Changing a minibinder against a Sutterella protein

The starting design is a 72-residue minibinder that lays two helices and the loop between them against its target, a Sutterella protein with a putative pyridoxamine 5'-phosphate oxidase domain. All structures and outcomes here are computed, and none is measured.

Target sequence: MTISAQPQRPMRRRDRELPREEALRAARAAGHAVLSFIHPDTGVPQGVPISPVVTPEGIVYWHSTNEASLKGEGLKKDPRASLTFIAYAEDLPEEYTVDYASTVMTGRAHIVTDPQERRQAMLEICRRYAGAERDATSTEYFDHAGSQIDVWRFDPEMVSGKSRSWTEKVSHILAKQGF

Starting binder: SPRDEYRERLEREARGRVGNPEEEDAFRVPLVFFRGSSWDDFDDMSDEDYERRVQRQFNIFVEFIRERRRRR

This is the structural model for those sequences.
């Protein structure tokens, strides 16, 4: 007999379920996510595409300008959020189906306040866009102008990965991206 | 788009103000700080606020490059 501390709704198609490590690989392979948050004025779910970084532990970081924005206001009022990653989706008309890999995370997002975490997360974001060969410049520029941006951290409370024809295709995508 | 054209113009002006092919790669990093990770970061911004941000960003970039040169 098992006593569950966290009742969870099981995945209906368990043959398509990805283990957590593979769900995180799919999220990294996607490189982009729809961030869903609660509209600060209406309470209606809103979605915005973002290009975040995902750590091996499943923490998700992105940055924003420190100008007012709808998602910033929404998340400050209610930190609940969802991230949907689609690593690939291919129509297979002859099989009347879609090959795909996707990961959905639910959890909470907050602005990073710890100076060391903020710096390291922004360095990882810079690596994505400017490359690791520019780490010294990225660190130097962060010291010069880092106050222009906010770094956000998403803490997943649930991670659900799903795929048809998963493992080889995602490995191929990650290999082409240098992973 | 008119916003892309404006930003590209100010970027060219900033590059002209700092001119140095060896520092060309340094431009890539400040552009990461100019925008956020969101695909629509500037959609809620008026054109006036967008232009003000572009001007501020590239002035900060020029200042960064000039400061680096003084350290070398």

The binder's second helix sets Val32 and Phe33 against a largely hydrophobic target patch that includes Cys126, Tyr129 and Tyr141. Its loop runs along target Pro49, Ser51 and His63, and its third helix covers target Glu140 to Gln148. Each variant is made from, and compared with, the best design so far, called the template.

Q: What does V54M/I60L/R68Q do?

A: Predicted binding stays about the same. In the third helix, Leu60 keeps the backbone hydrogen bond to target His144 and adds packing there and on Gln148, while Gln68 trades a salt bridge with target Glu140 for a hydrogen bond. Position 54 makes no lasting contact either way. Gains and losses may cancel.

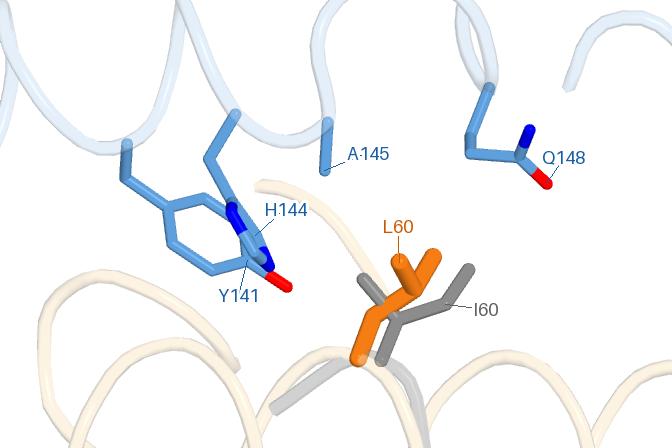
I60L near target His144 and Gln148, with the old side chain gray, the new one orange and target residues blue. Each close-up shows one of several predicted models, with close polar atoms joined by dashes; some don't hold up in repeat predictions, and the text doesn't count them.

Q: How does M45R fare?

A: It is predicted to diminish binding. This loop position leaves target Glu67 for salt bridges with target Asp41 and Glu73. Meanwhile binder Arg35 and Ser37 lose backbone hydrogen bonds to the target, so the new pairing may come at the cost of shifting the loop.

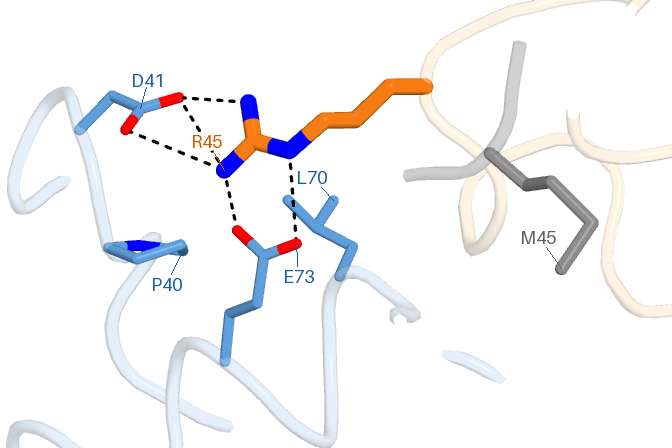
M45R near target Asp41 and Glu73, with the old binder laid onto the new pose.

Q: What happens with G36D?

A: Predicted binding is greatly diminished. Gly36, in the second helix, only grazes target His63, Ser64 and Thr65. Aspartate packs on Ser64 and pairs with target Lys71, so the contacts do not explain the loss. The spot may need glycine's small size or backbone freedom.

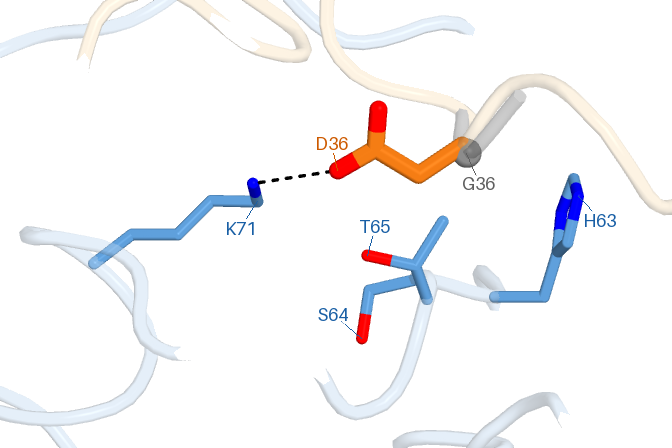
G36D with target His63, Ser64, Thr65 and Lys71.

Q: And V32F?

A: This change is predicted to diminish binding sharply. The ring keeps valine's contacts with target Cys126 and Tyr129 and also reaches Met122 and Ile125, but binder Arg35 loses its hydrogen bond to target His63. Phenylalanine is probably too bulky here.

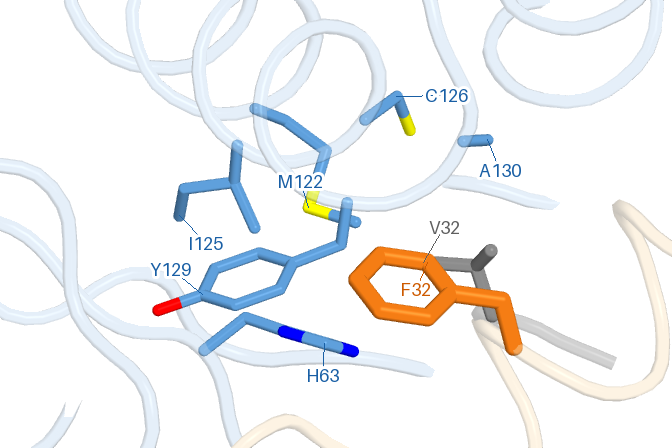
V32F among target Met122, Ile125, Cys126 and Tyr129.

Q: What follows from D40I?

A: It is predicted to diminish binding greatly. Isoleucine packs on target Val48, which aspartate hardly reaches, but binder Arg35, Ser37 and Trp39 lose hydrogen bonds to target His63 or Pro49. A side chain branched next to the backbone may distort the loop.

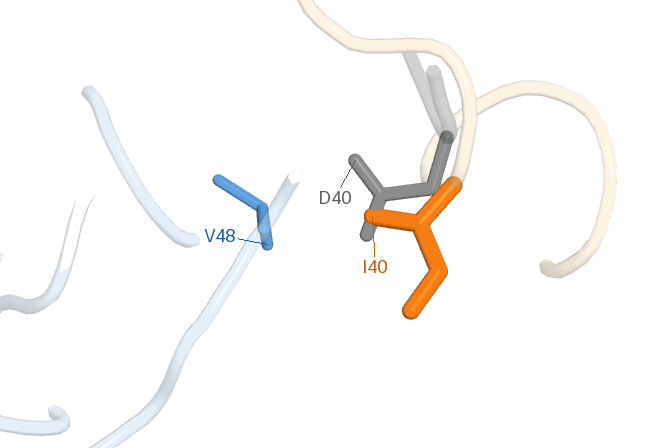
D40I beside target Val48.

Q: How does D25E/F33Y/R53E compare?

A: Together these are predicted to diminish binding. Glu25 keeps the salt bridge to target Arg134. Tyr33 brings a hydroxyl to the hydrophobic patch and loses packing on target Cys126 and Phe142. Glu53 replaces a salt bridge to target Glu67 with like charges side by side. Either of the last two could be responsible.

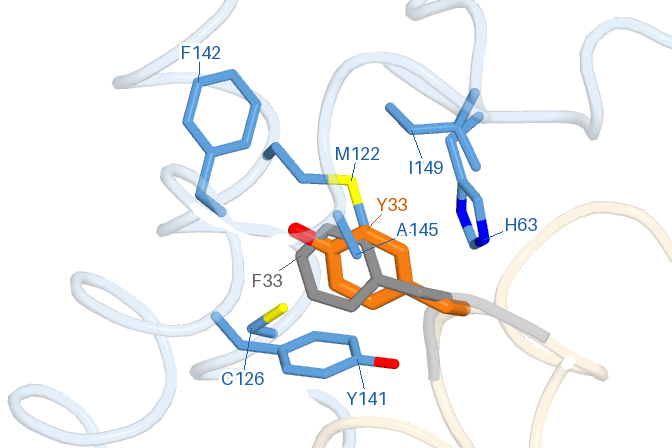
F33Y among target Met122, Cys126, Tyr141 and Phe142.

Q: What is the effect of E63N?

A: Predicted binding holds steady. Glu63 of the third helix rests on target His144, whereas asparagine has no lasting contact, suggesting that this packing adds little.

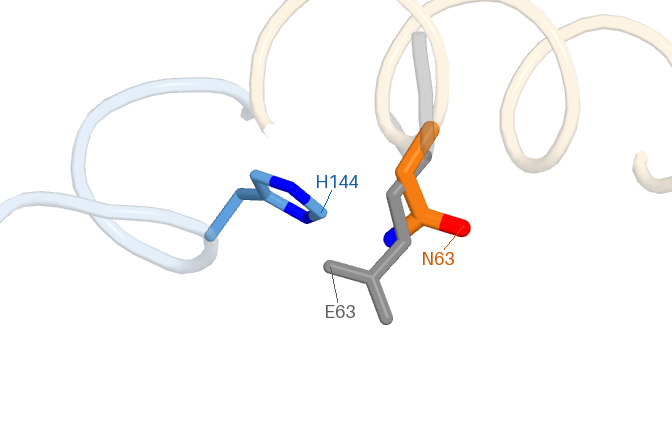
E63N beside target His144.

Q: What about D25E/D40V/R53Q?

A: The variant is predicted to diminish binding severely. It cannot be placed reliably on the target, so its contacts are unknown. Glutamine cannot keep Arg53's salt bridge to target Glu67, and valine branches like the earlier Ile40, but neither effect is isolated.

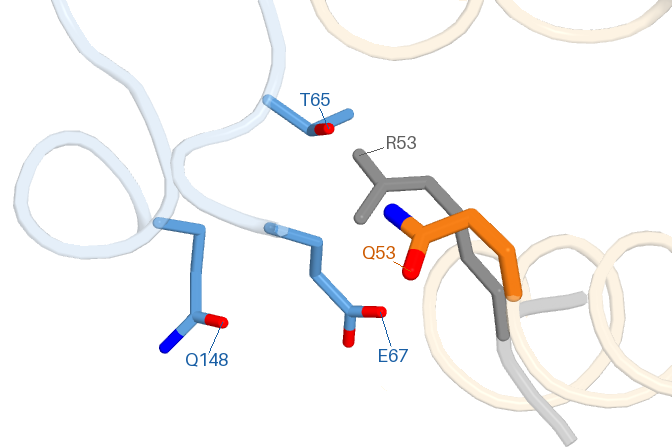
R53Q with target Thr65, Glu67 and Gln148.

Q: How does S37L turn out?

A: Predicted binding is much diminished. Ser37 ties the loop to target Ser51 and His63 through hydrogen bonds, whereas leucine only packs on His63. A small polar residue seems suited to this close approach of backbones.

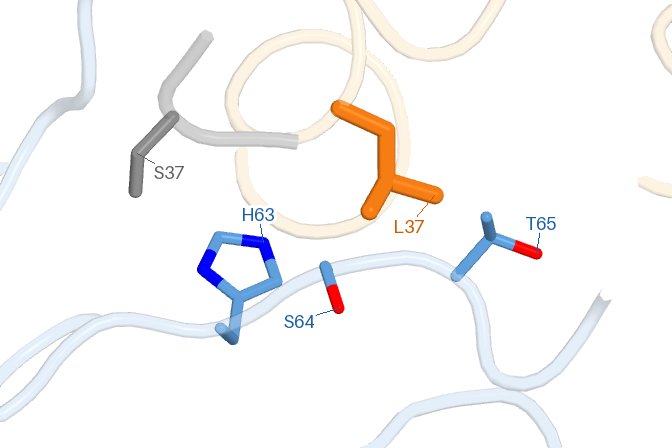
S37L near target His63, Ser64 and Thr65, with the old binder laid onto the new pose.

Q: What does P30Y do?

A: It is predicted to boost binding, and this variant becomes the template. Both residues pack on target Tyr141, but tyrosine offers a broad ring, and removing proline may relax the second helix. Binder Asp25 and Phe33 gain packing on target Thr137 and Ala145, respectively, although some hydrogen bonds to target His63 are lost.

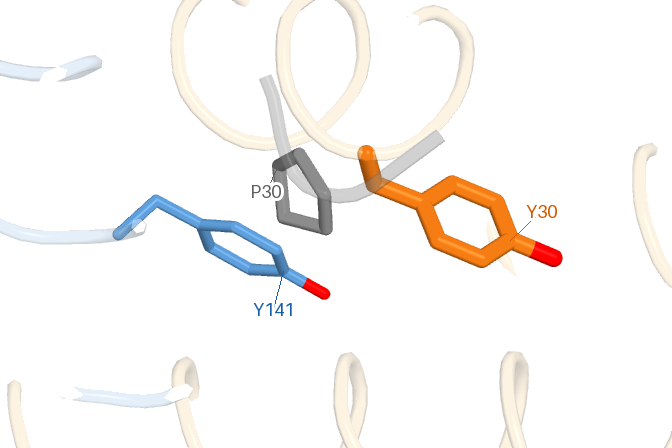
P30Y beside target Tyr141.

Q: What comes of F33L?

A: The change is predicted to diminish binding. Leucine retains target Tyr141, Phe142, Ala145 and Ile149, but loses Met122, Cys126 and the backbone hydrogen bond to His63. It appears too small to span the patch.

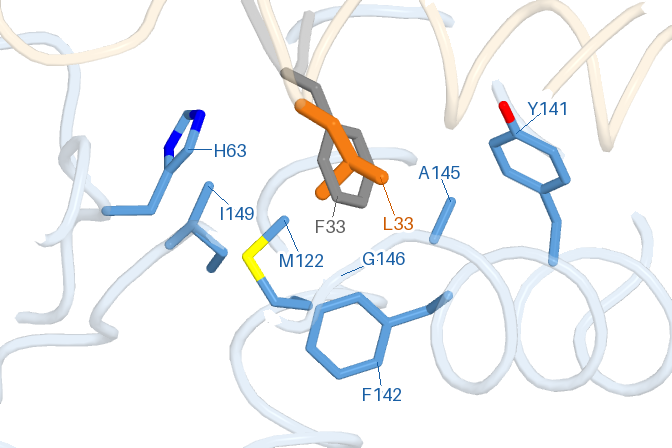
F33L among target Met122, Tyr141, Phe142 and Ile149.

Q: And A26T/W39I/F64Y?

A: Predicted binding barely moves. Thr26 gains packing on target Tyr141, Ile39 gives up tryptophan's hold on target His32, Pro49 and Ile50, and Tyr64 stays on target Tyr141 and His144 but leaves Glu140. Trp39 may be dispensable, or its loss may be offset.

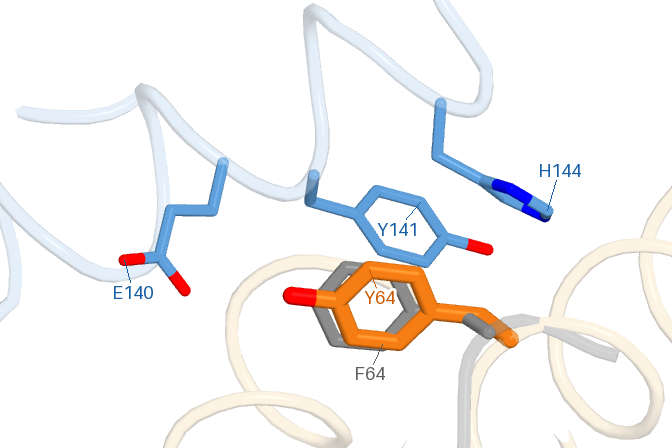
F64Y with target Glu140, Tyr141 and His144.

Q: How does D40Q fare?

A: It leaves predicted binding about level. In this template Asp40 forms a salt bridge with target Lys71, while glutamine packs on target Val48 and Pro49 instead. The loop appears to tolerate a flexible polar residue here, even without the charge.

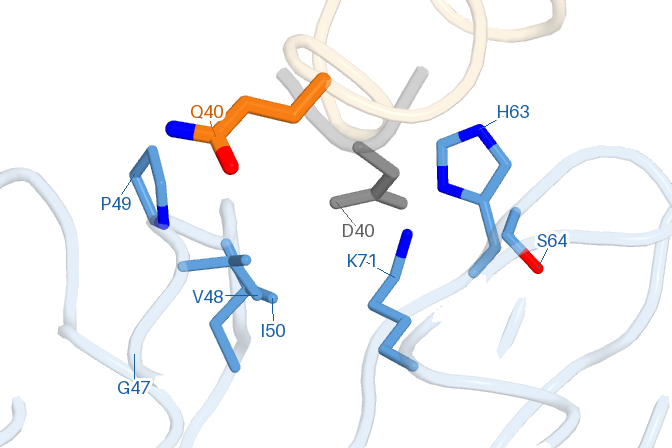
D40Q near target Val48, Pro49 and Lys71.

Q: What happens with D40T/R56E/F64W?

A: The combination is predicted to diminish binding. Thr40 loses the salt bridge to target Lys71, Glu56 loses arginine's hydrogen bond to target Gln148, and Trp64 loses packing on target Glu140. Threonine again branches beside the backbone, but the cost cannot be assigned to any single change.

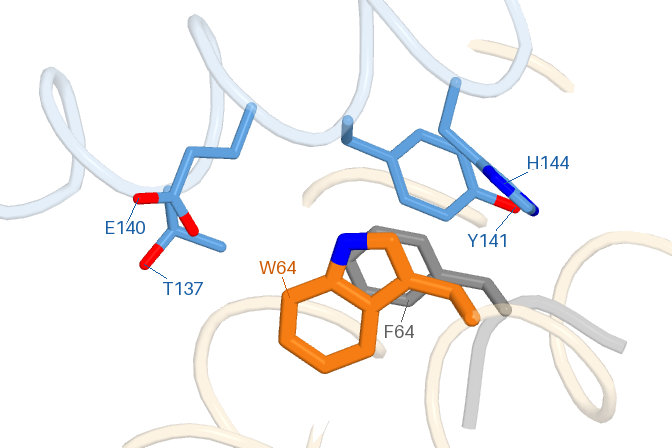
F64W with target Glu140, Tyr141 and His144.

Q: What is the effect of D25I?

A: It is predicted to diminish binding steeply. Isoleucine packs on target Ser138 but cannot keep aspartate's salt bridge with target Arg134, and binder Arg28 also leaves Arg134. That charge pair probably anchors this end of the second helix.

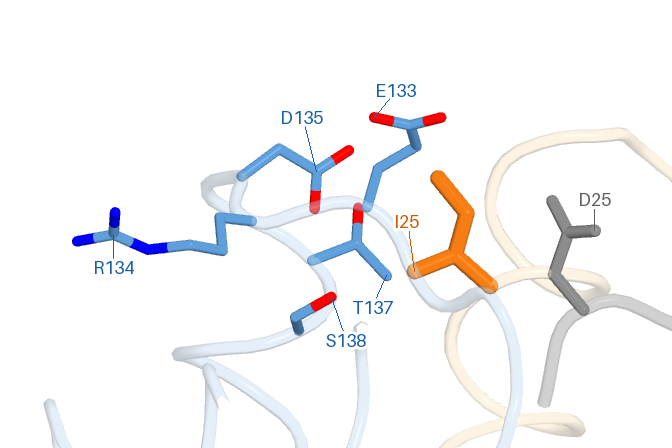
D25I near target Arg134, Thr137 and Ser138.

Q: How does F42S/M45R/R66E compare?

A: These changes are predicted to boost binding, and the variant becomes the template. None of the replaced residues has a lasting target contact. Now Ser42 hydrogen-bonds to target Gln46, Arg45 pairs with target Asp41 and Glu73, and binder Asp43 bonds to the backbone of target Leu70 and Lys71. Glu66 stays clear of the target. M45R alone fared worse on the earlier template, so its value may depend on Tyr30 or the accompanying changes.

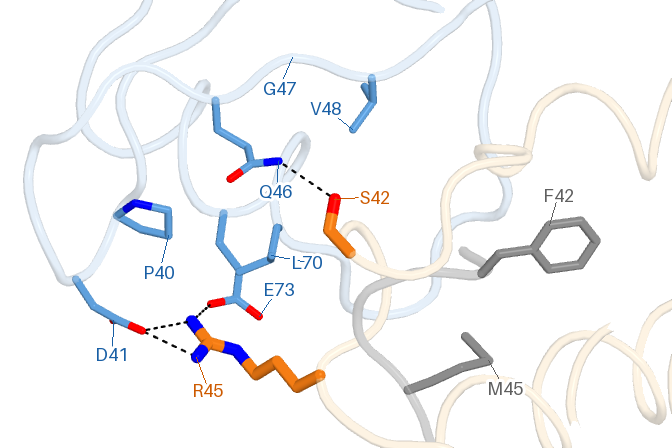
F42S/M45R with target Asp41, Gln46 and Glu73.

Q: What does D40E do?

A: Predicted binding is essentially unchanged. Glutamate packs on target Val48 and Pro49, which aspartate now only brushes. As with glutamine, the longer polar side chain seems to fit without adding much.

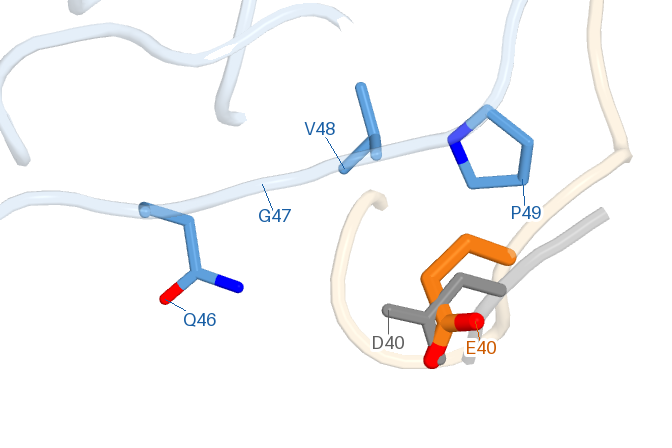
D40E beside target Val48 and Pro49.

Q: And F61P?

A: It is predicted to diminish binding greatly. Both residues only skim target Tyr141, yet binder Phe33, Arg53 and Glu63 lose packing on the target. Proline lacks a backbone NH and probably disrupts the third helix.

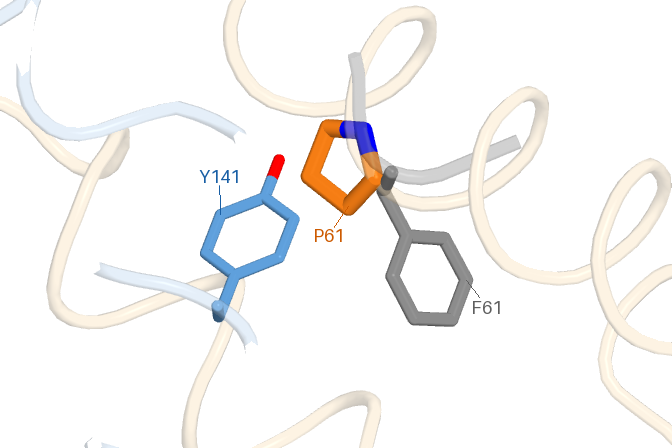
F61P beside target Tyr141.

The best design carries P30Y/F42S/M45R/R66E. It has a confidently modelled interface and is predicted to bind far better than the start.

Final binder: SPRDEYRERLEREARGRVGNPEEEDAFRVYLVFFRGSSWDDSDDRSDEDYERRVQRQFNIFVEFIEERRRRR

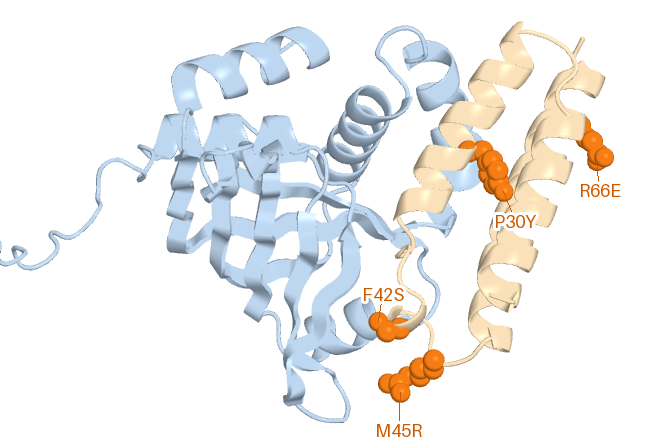
The final complex, with the target pale blue, the binder pale orange and side chains that differ from the start as orange spheres.

Against this target, the predictions favor a second helix with a compact valine at 32, phenylalanine at 33 spanning the hydrophobic patch, tyrosine at 30 on target Tyr141, and aspartate at 25 facing target Arg134. They favor keeping Gly36 and Ser37 near target His63, and a polar residue such as aspartate, glutamate or glutamine at 40. Ser42 and Arg45 are favored as part of a set with Glu66. In the third helix, Ile60 and Phe64 cover the region around target His144, while Arg53 and Arg56 suit the acidic target Glu67, though none of these is tested alone. The predictions disfavor extra bulk at 32, 36 or 37, a smaller side chain at 33, isoleucine at 25 or 40, and proline at 61.